# Designing a minibinder against a YbjN domain protein

An aspartate sits in a loop just beyond a β-strand, presenting its negative charge beside a stretch of nonpolar side chains. It marks the binding site on our target, a YbjN domain-containing protein from Corynebacterium.

Target sequence: MATETPETTETFTPLSFERATKAFDELGWQYDANEKTQTLQTGFSGIGMQVKFLAPNVIVATTVAVDAVKADRFEKLMAWARDYNLNNAYPSVSAFQDKENDLAALGVAYTMPGYWDYTEEQFRAHLTSAIDGVVNTCLAFLETFAPDVHQQVTQAQQQA

Starting 64-residue binder: MTLEEKVKKLMFKYGIFFVPSNGKFTEKSRKFAIAIFRFMLKNFDVTEEDREEIYYLIEQLKNQ

Folding the sequences together gives this model.
């Protein structure tokens, strides 16, 4: 019987909702958890978002809705989203509309693939990068489409 | 909680981050919030409790 002698090993484990809440707890980040939907709700830099476990993956996502962007601006929103995806590795952005309700909005998402295991350090670093990406994308969207909202969001952080 | 806080919280429960212009809940913002709720009722699998709350909040938004 042949066995490999370990010199140093790292623990690799599957993604889970518990890993996300544990990482938030250890990092001192505030959140509201819904175990039924496997979703935690949180905010960074004035941007609200969710971290969801949809087996086997962890998804960091938000849909940003501002009243400056309605159905009549959907083509401009689509063009912005297309150019964003072409020029940025992550996160993914999607424009959507509902003409009946005069609604358009931007979806922003990053999926951490869970088809392989992660060490604790890998998970934490990847989760942090995903969150930063979602924040920066949302701020870029607001700066372009609703600069008064962008200013509100960034100024509220300074006054807190 | 204020009407605005209830609206934002329920939308956020379903992944929608709603940000009213100027940080105030104006008539324009209220109409847009109603549009978002109608979109949610059409396209999301909302719970019975949340559906009832959405109907209640829509009526409150109309009465401003």

Structure-based predictions, rather than experiments, supplied every pose and binding effect described here.

In the starting model, the binder's short strand paired with the target's through backbone hydrogen bonds to Thr63 and Ala65. The binder's first helix met target Gln41 and Gln50, while its second ran from that aspartate, Asp67, toward target Leu103 and Asp98. Each mutant was made from the current lead, the best design up to that point, and compared with it.

## 1. Phe18→Gly/Pro20→Ala

Swapping in Phe18→Gly/Pro20→Ala gave a far weaker predicted binder. Both original residues had only grazed the target, yet binder Lys28 and Ser29 lost their contacts with target Asp67. Glycine and alanine allow more backbone freedom, which may have loosened the strand and following loop, although neither mutation was tested alone.

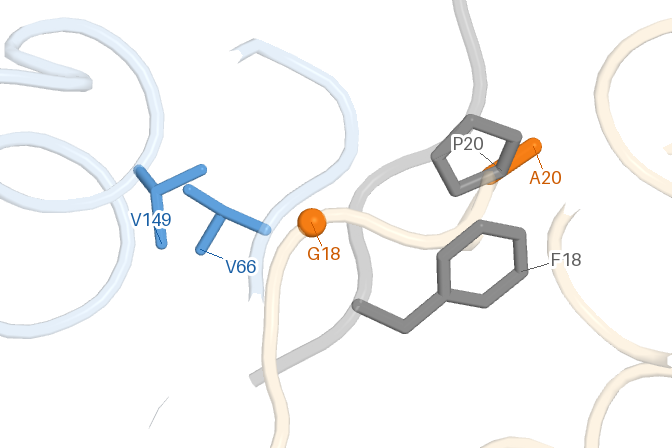
Phe18→Gly/Pro20→Ala near target Val66 and Val149, with old side chains gray, new ones orange and target residues blue. In every panel, a dashed line is a polar contact in that particular model; a bond that most other predictions lack is treated as absent in the text.

## 2. Ile36→Met/Phe39→Ile

Following Ile36→Met/Phe39→Ile, the complex showed essentially unchanged predicted binding. In the second helix, Met36 settled against target Leu103, which Ile36 had only brushed. Ile39 kept target Asp98 and Leu103 but missed Phe96, and binder Lys42 lost its salt bridge to Asp98. Gains and losses may have balanced.

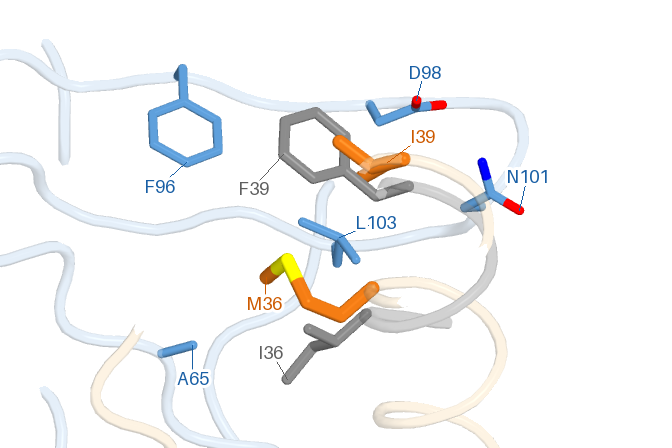
Ile36→Met/Phe39→Ile beside target Phe96, Asp98 and Leu103.

## 3. Gly15→Tyr/Ile36→Val

Modelled engagement of the target by Gly15→Tyr/Ile36→Val waned sharply. Tyr15 kept the loop's backbone bond to target Thr63 and added contacts with Gln50, Lys52 and Ala61, while Val36 remained as marginal as Ile36. The loop may need glycine's flexibility, or the smaller valine may have weakened the binder's own packing.

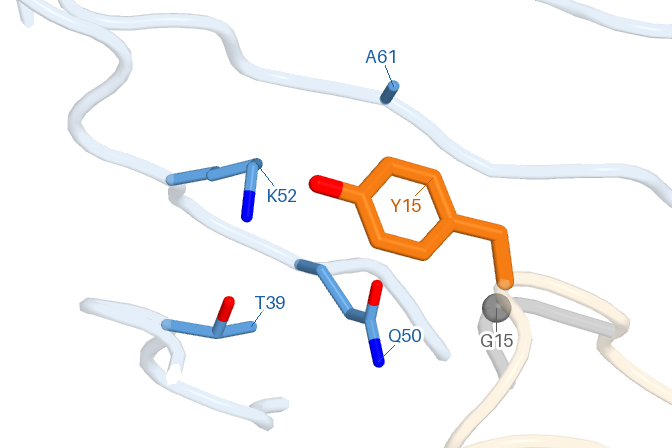
Gly15→Tyr with target Gln50, Lys52 and Ala61.

## 4. Ala35→Val

Against the current lead, Ala35→Val ranked far lower for predicted binding. Both side chains rested against target Asn101, so the contacts did not explain the drop. Valine branches close to the backbone and suits helices less well than alanine, which offers one possible reason.

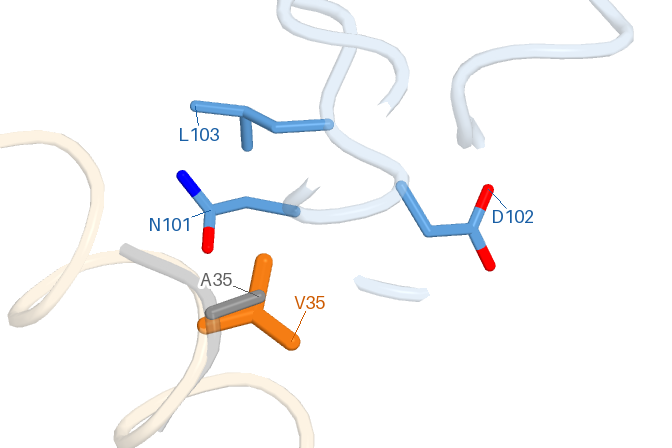
Ala35→Val facing target Asn101, Asp102 and Leu103.

## 5. Phe12→Trp

With Phe12→Trp, the binder was predicted to end up much weaker. From the first helix, Phe12 had lain against target Gln41, Gly48 and Met49, with backbone bonds to Gln41 and Gln50. Trp12 kept only Gly48, shifting toward Gly43 and hydrogen-bonding to the Thr42 backbone. The larger ring apparently could not occupy the same seat.

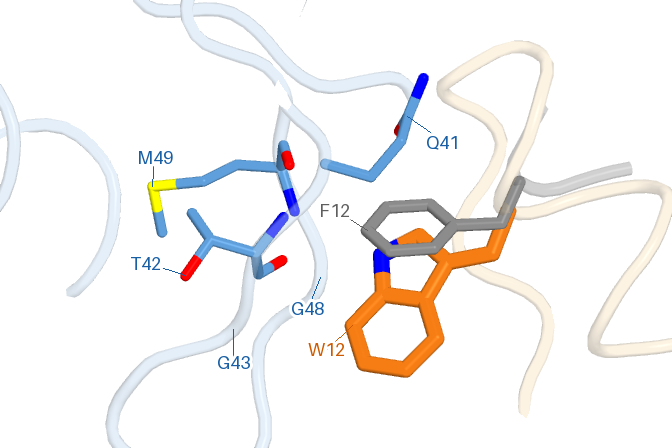
Phe12→Trp among target Gln41, Thr42, Gly43, Gly48 and Met49.

## 6. Phe17→Arg

After Phe17→Arg, computed binding was severely impaired. Phe17 had covered target Ile47, Gly48 and Val64 while its backbone paired with Thr63 and Ala65. The mutant could not be placed reliably, so its contacts were unknown. A charged side chain plausibly suited this nonpolar patch poorly.

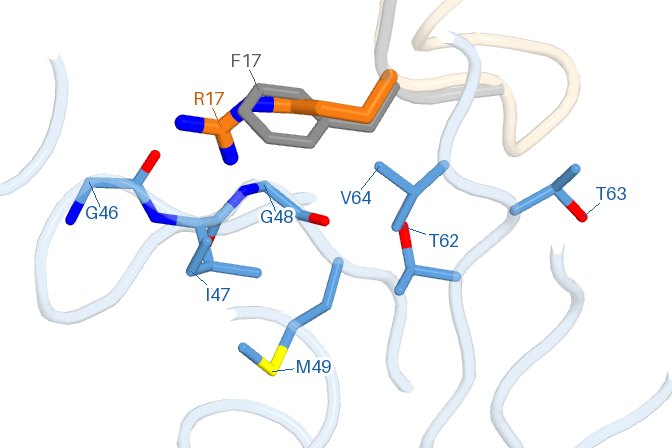
Phe17→Arg laid onto the earlier pose, near target Ile47, Gly48 and Val64.

## 7. Val19→Arg/Gly23→Ala

Predicted engagement by Val19→Arg/Gly23→Ala fell steeply. Arg19 stayed against target Val149 and formed salt bridges with Asp67 and Asp148, but lost valine's backbone bond to Ala65. Ala23 gave up the loop's bond to target Gln152, and binder Phe12 lost its backbone bonds. The new charge pairs apparently could not offset these losses.

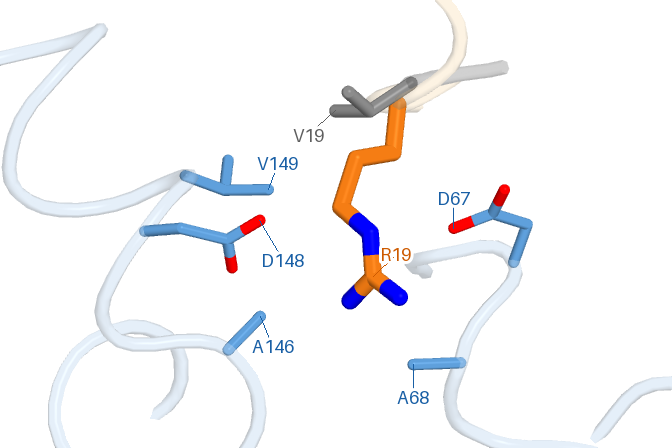
Val19→Arg with target Asp67, Asp148 and Val149.

## 8. Phe39→Leu

Benchmarked against the current lead, Phe39→Leu ranked about equally for predicted binding. Leucine retained target Asp98 and Leu103 without reaching Phe96, and binder Ile36 closed in on Leu103. An aromatic ring therefore seemed dispensable here.

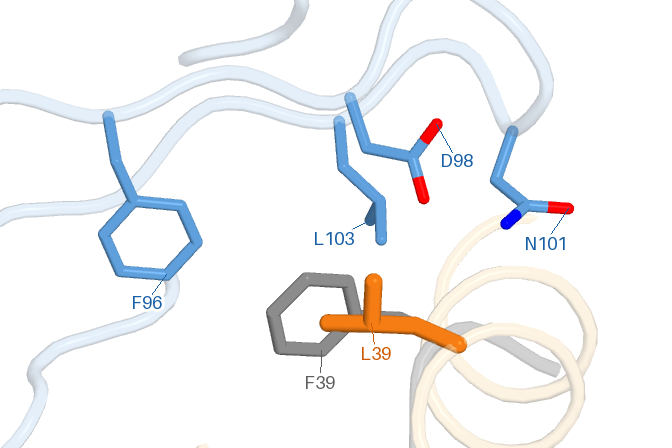
Phe39→Leu near target Phe96, Asp98 and Leu103.

## 9. Phe17→Val

Introducing Phe17→Val left a far weaker binder in the prediction. Strand pairing with target Thr63 and Ala65 survived, as did contact with Gly48, but valine fell short of Ile47 and Val64. Together with the arginine mutant, this suggested that the patch needed a side chain both large and nonpolar.

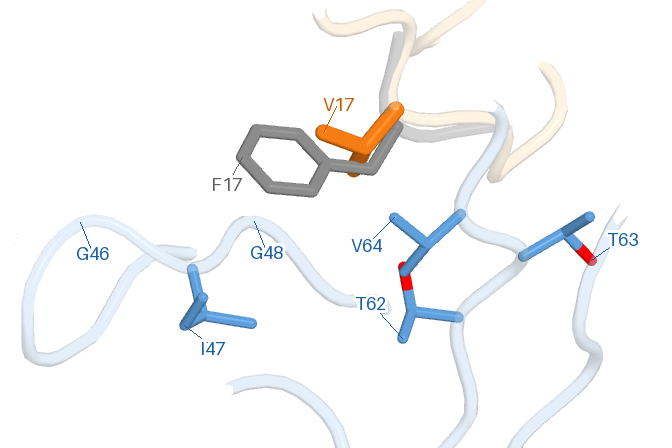
Phe17→Val beside target Ile47, Gly48 and Val64.

## 10. Ser29→Asp

Following Ser29→Asp, the complex showed greatly impaired predicted binding. Ser29, in the second helix, had hydrogen-bonded to target Asp67, whereas Asp29 found no lasting partner. Binder Ser21 also lost its bond to Asp67, although Lys28 gained a salt bridge there. Replacing a hydroxyl donor with a like charge probably repelled the target's carboxylate.

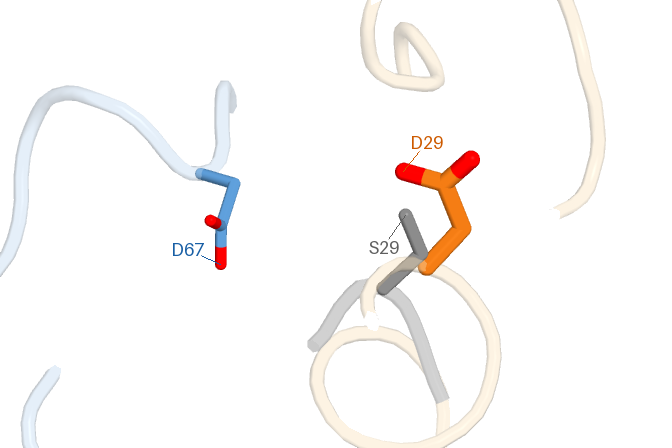
Ser29→Asp and target Asp67.

## 11. Lys8→Leu

Modelled engagement of the target by Lys8→Leu strengthened, and this mutant became the current lead. Neither residue made persistent contact with the target, so the interface offered no explanation. Leucine may have stabilized the first helix or its packing within the binder.

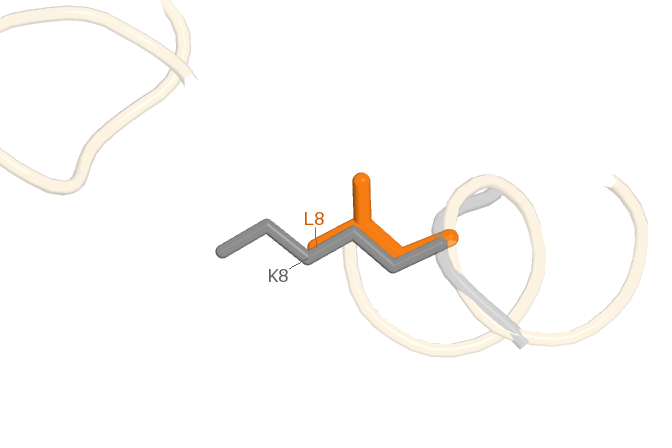
Lys8→Leu, with no target residue close enough to draw.

## 12. Phe18→Met/Phe39→Ile

Compared with the new lead, Phe18→Met/Phe39→Ile ranked lower for predicted binding. Phe18 had skimmed target Ala65, Val66 and Asp67, but Met18 skimmed only Ala65. Ile39 added target Asn101, while binder Lys42 again lost its bridge to Asp98. Ile39 had been tolerated alongside Met36, which cast suspicion on Met18 without isolating it.

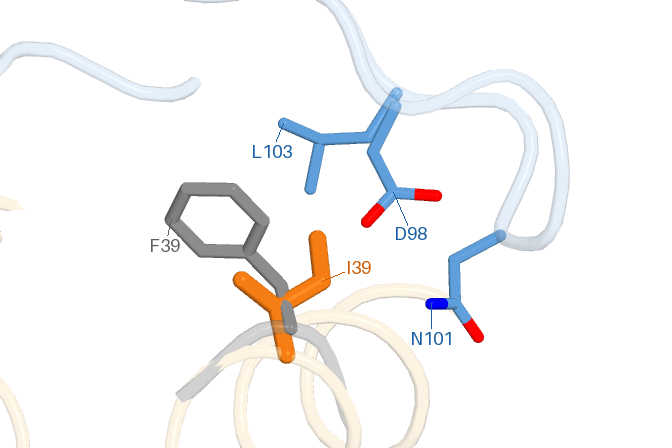
Phe39→Ile with target Asp98, Asn101 and Leu103.

## 13. Lys28→Glu

With Lys28→Glu swapped in, the binder was predicted to bind much like the current lead, and the mutation was not kept. Lys28 had leaned against target Asp67, whereas Glu28 formed a salt bridge with target Lys70. With both charges nearby, the reversal may simply have exchanged partners.

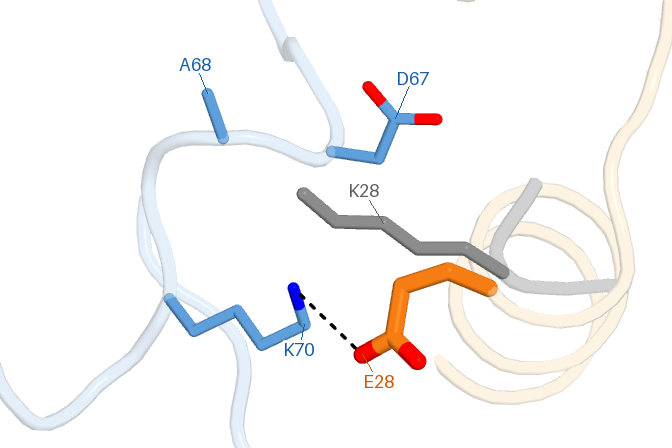
Lys28→Glu near target Asp67, Ala68 and Lys70.

## 14. Phe18→Tyr

After Phe18→Tyr, computed binding stayed about the same. Tyrosine lay more firmly against target Ala65 and Asp67 than phenylalanine had, and hydrogen-bonded to Asp67. Such a bond must displace water from both partners, which may explain why it brought no clear gain.

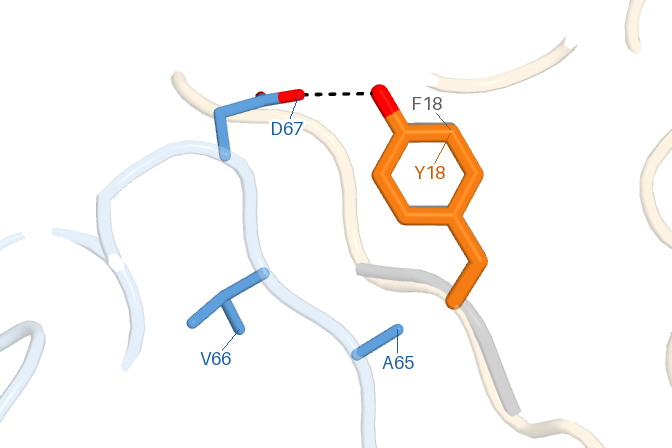
Phe18→Tyr along target Ala65, Val66 and Asp67.

## 15. Lys13→Pro

Predicted engagement by Lys13→Pro dropped heavily. Position 13 kept its backbone bond to target Gln50, but neighboring binder Phe12 lost its own. Proline has no amide hydrogen to sustain a helix, and probably distorted the first helix where it met the target.

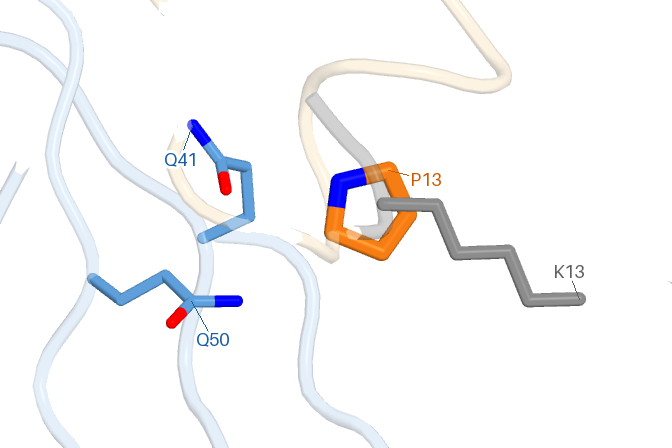
Lys13→Pro beside target Gln41 and Gln50.

## 16. Val19→Ile/Lys28→Glu

Set against the current lead, Val19→Ile/Lys28→Glu ranked higher for predicted binding, and both mutations were carried forward. Ile19 preserved the backbone bond to target Ala65 and the contact with Val149, while also reaching Leu142. Glu28 only grazed target Asp67. Since Lys28→Glu alone had been neutral, isoleucine's fuller nonpolar packing was the likelier source of the gain.

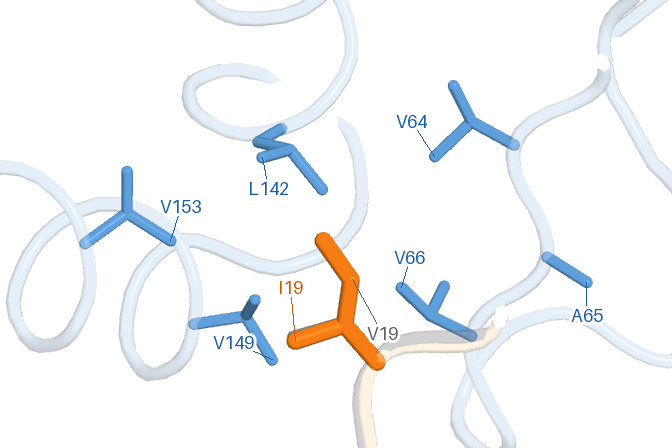
Val19→Ile among target Ala65, Leu142 and Val149.

## 17. Glu28→Ala

Substituting Glu28→Ala left predicted binding about level with the current lead, which was retained. Alanine, like glutamate, made only glancing contact with target Asp67. This supported the inference that the side chain at position 28 contributed little.

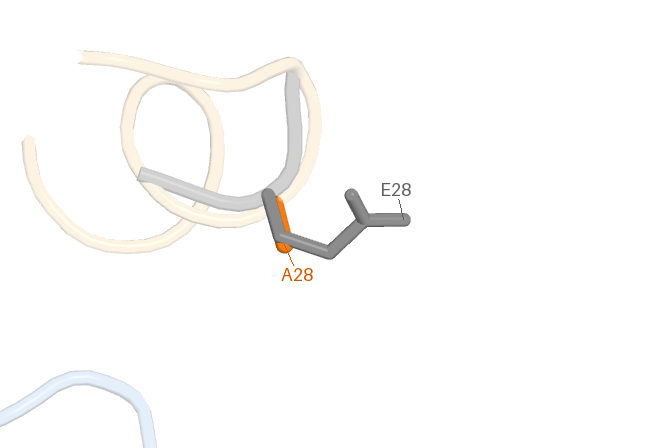
Glu28→Ala, with no target residue near enough to show.

## 18. Phe17→Arg/Pro20→Val

Following Phe17→Arg/Pro20→Val, the complex showed much poorer predicted binding. Arg17 maintained strand pairing and touched target Gly48, but lost Gly46 and Ile47. Val20 remained peripheral, as proline had been, and binder Ser21 lost its bonds to target Asp67. The earlier single mutant implicated arginine, though valine may have contributed.

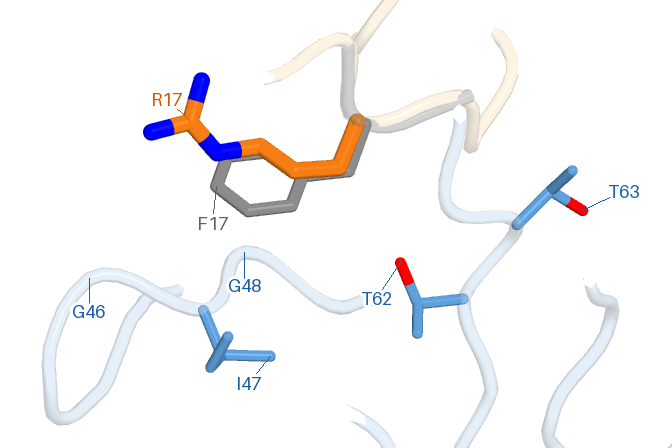
Phe17→Arg near target Gly46, Ile47 and Gly48.

## The final design and what the target wants

The best design was mutant 16, carrying Lys8→Leu/Val19→Ile/Lys28→Glu. Its predicted binding was far better than that of the starting binder, and its interface was modelled with confidence.

Final sequence: MTLEEKVLKLMFKYGIFFIPSNGKFTEESRKFAIAIFRFMLKNFDVTEEDREEIYYLIEQLKNQ

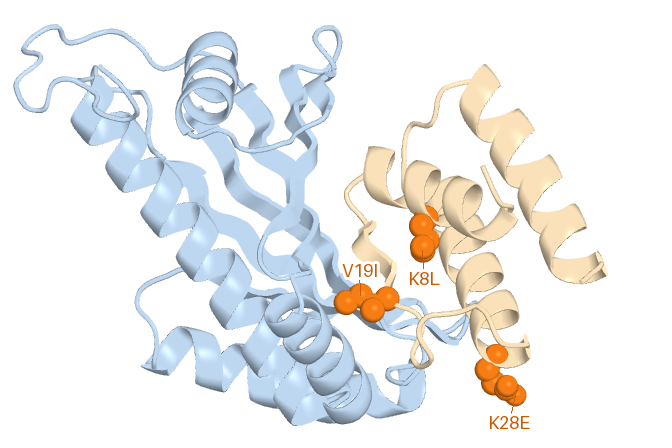
The final complex, with the target pale blue, the binder pale orange and the changed side chains as orange spheres.

The predictions favored a binder strand paired with target Thr63 and Ala65 and flanked by well-fitted nonpolar side chains. These were phenylalanine at binder position 17, over target Gly46 to Gly48, and isoleucine at 19, against target Leu142 and Val149. Binder position 12 preferred phenylalanine to tryptophan, and position 18 accepted either phenylalanine or tyrosine. Target Asp67 was well served by the hydroxyls of binder Ser21 and Ser29.

In the second helix, the models preferred alanine to valine at 35, accepted leucine at 39 and tolerated either charge or alanine at 28. Binder Phe32 lay across target Ala65 to Asp67 and Leu103, and Lys42 paired with target Asp98 and Glu100, though neither was mutated. Away from the interface, leucine at 8 was favored.

The predictions argued against arginine or valine at 17, aspartate at 29 and proline at 13. Double mutants also advised caution over arginine at 19 and over replacing Gly15, Pro20 or Gly23. Added contacts could not be counted on to improve predicted binding, so keeping the backbone pairing and nonpolar fit intact came first.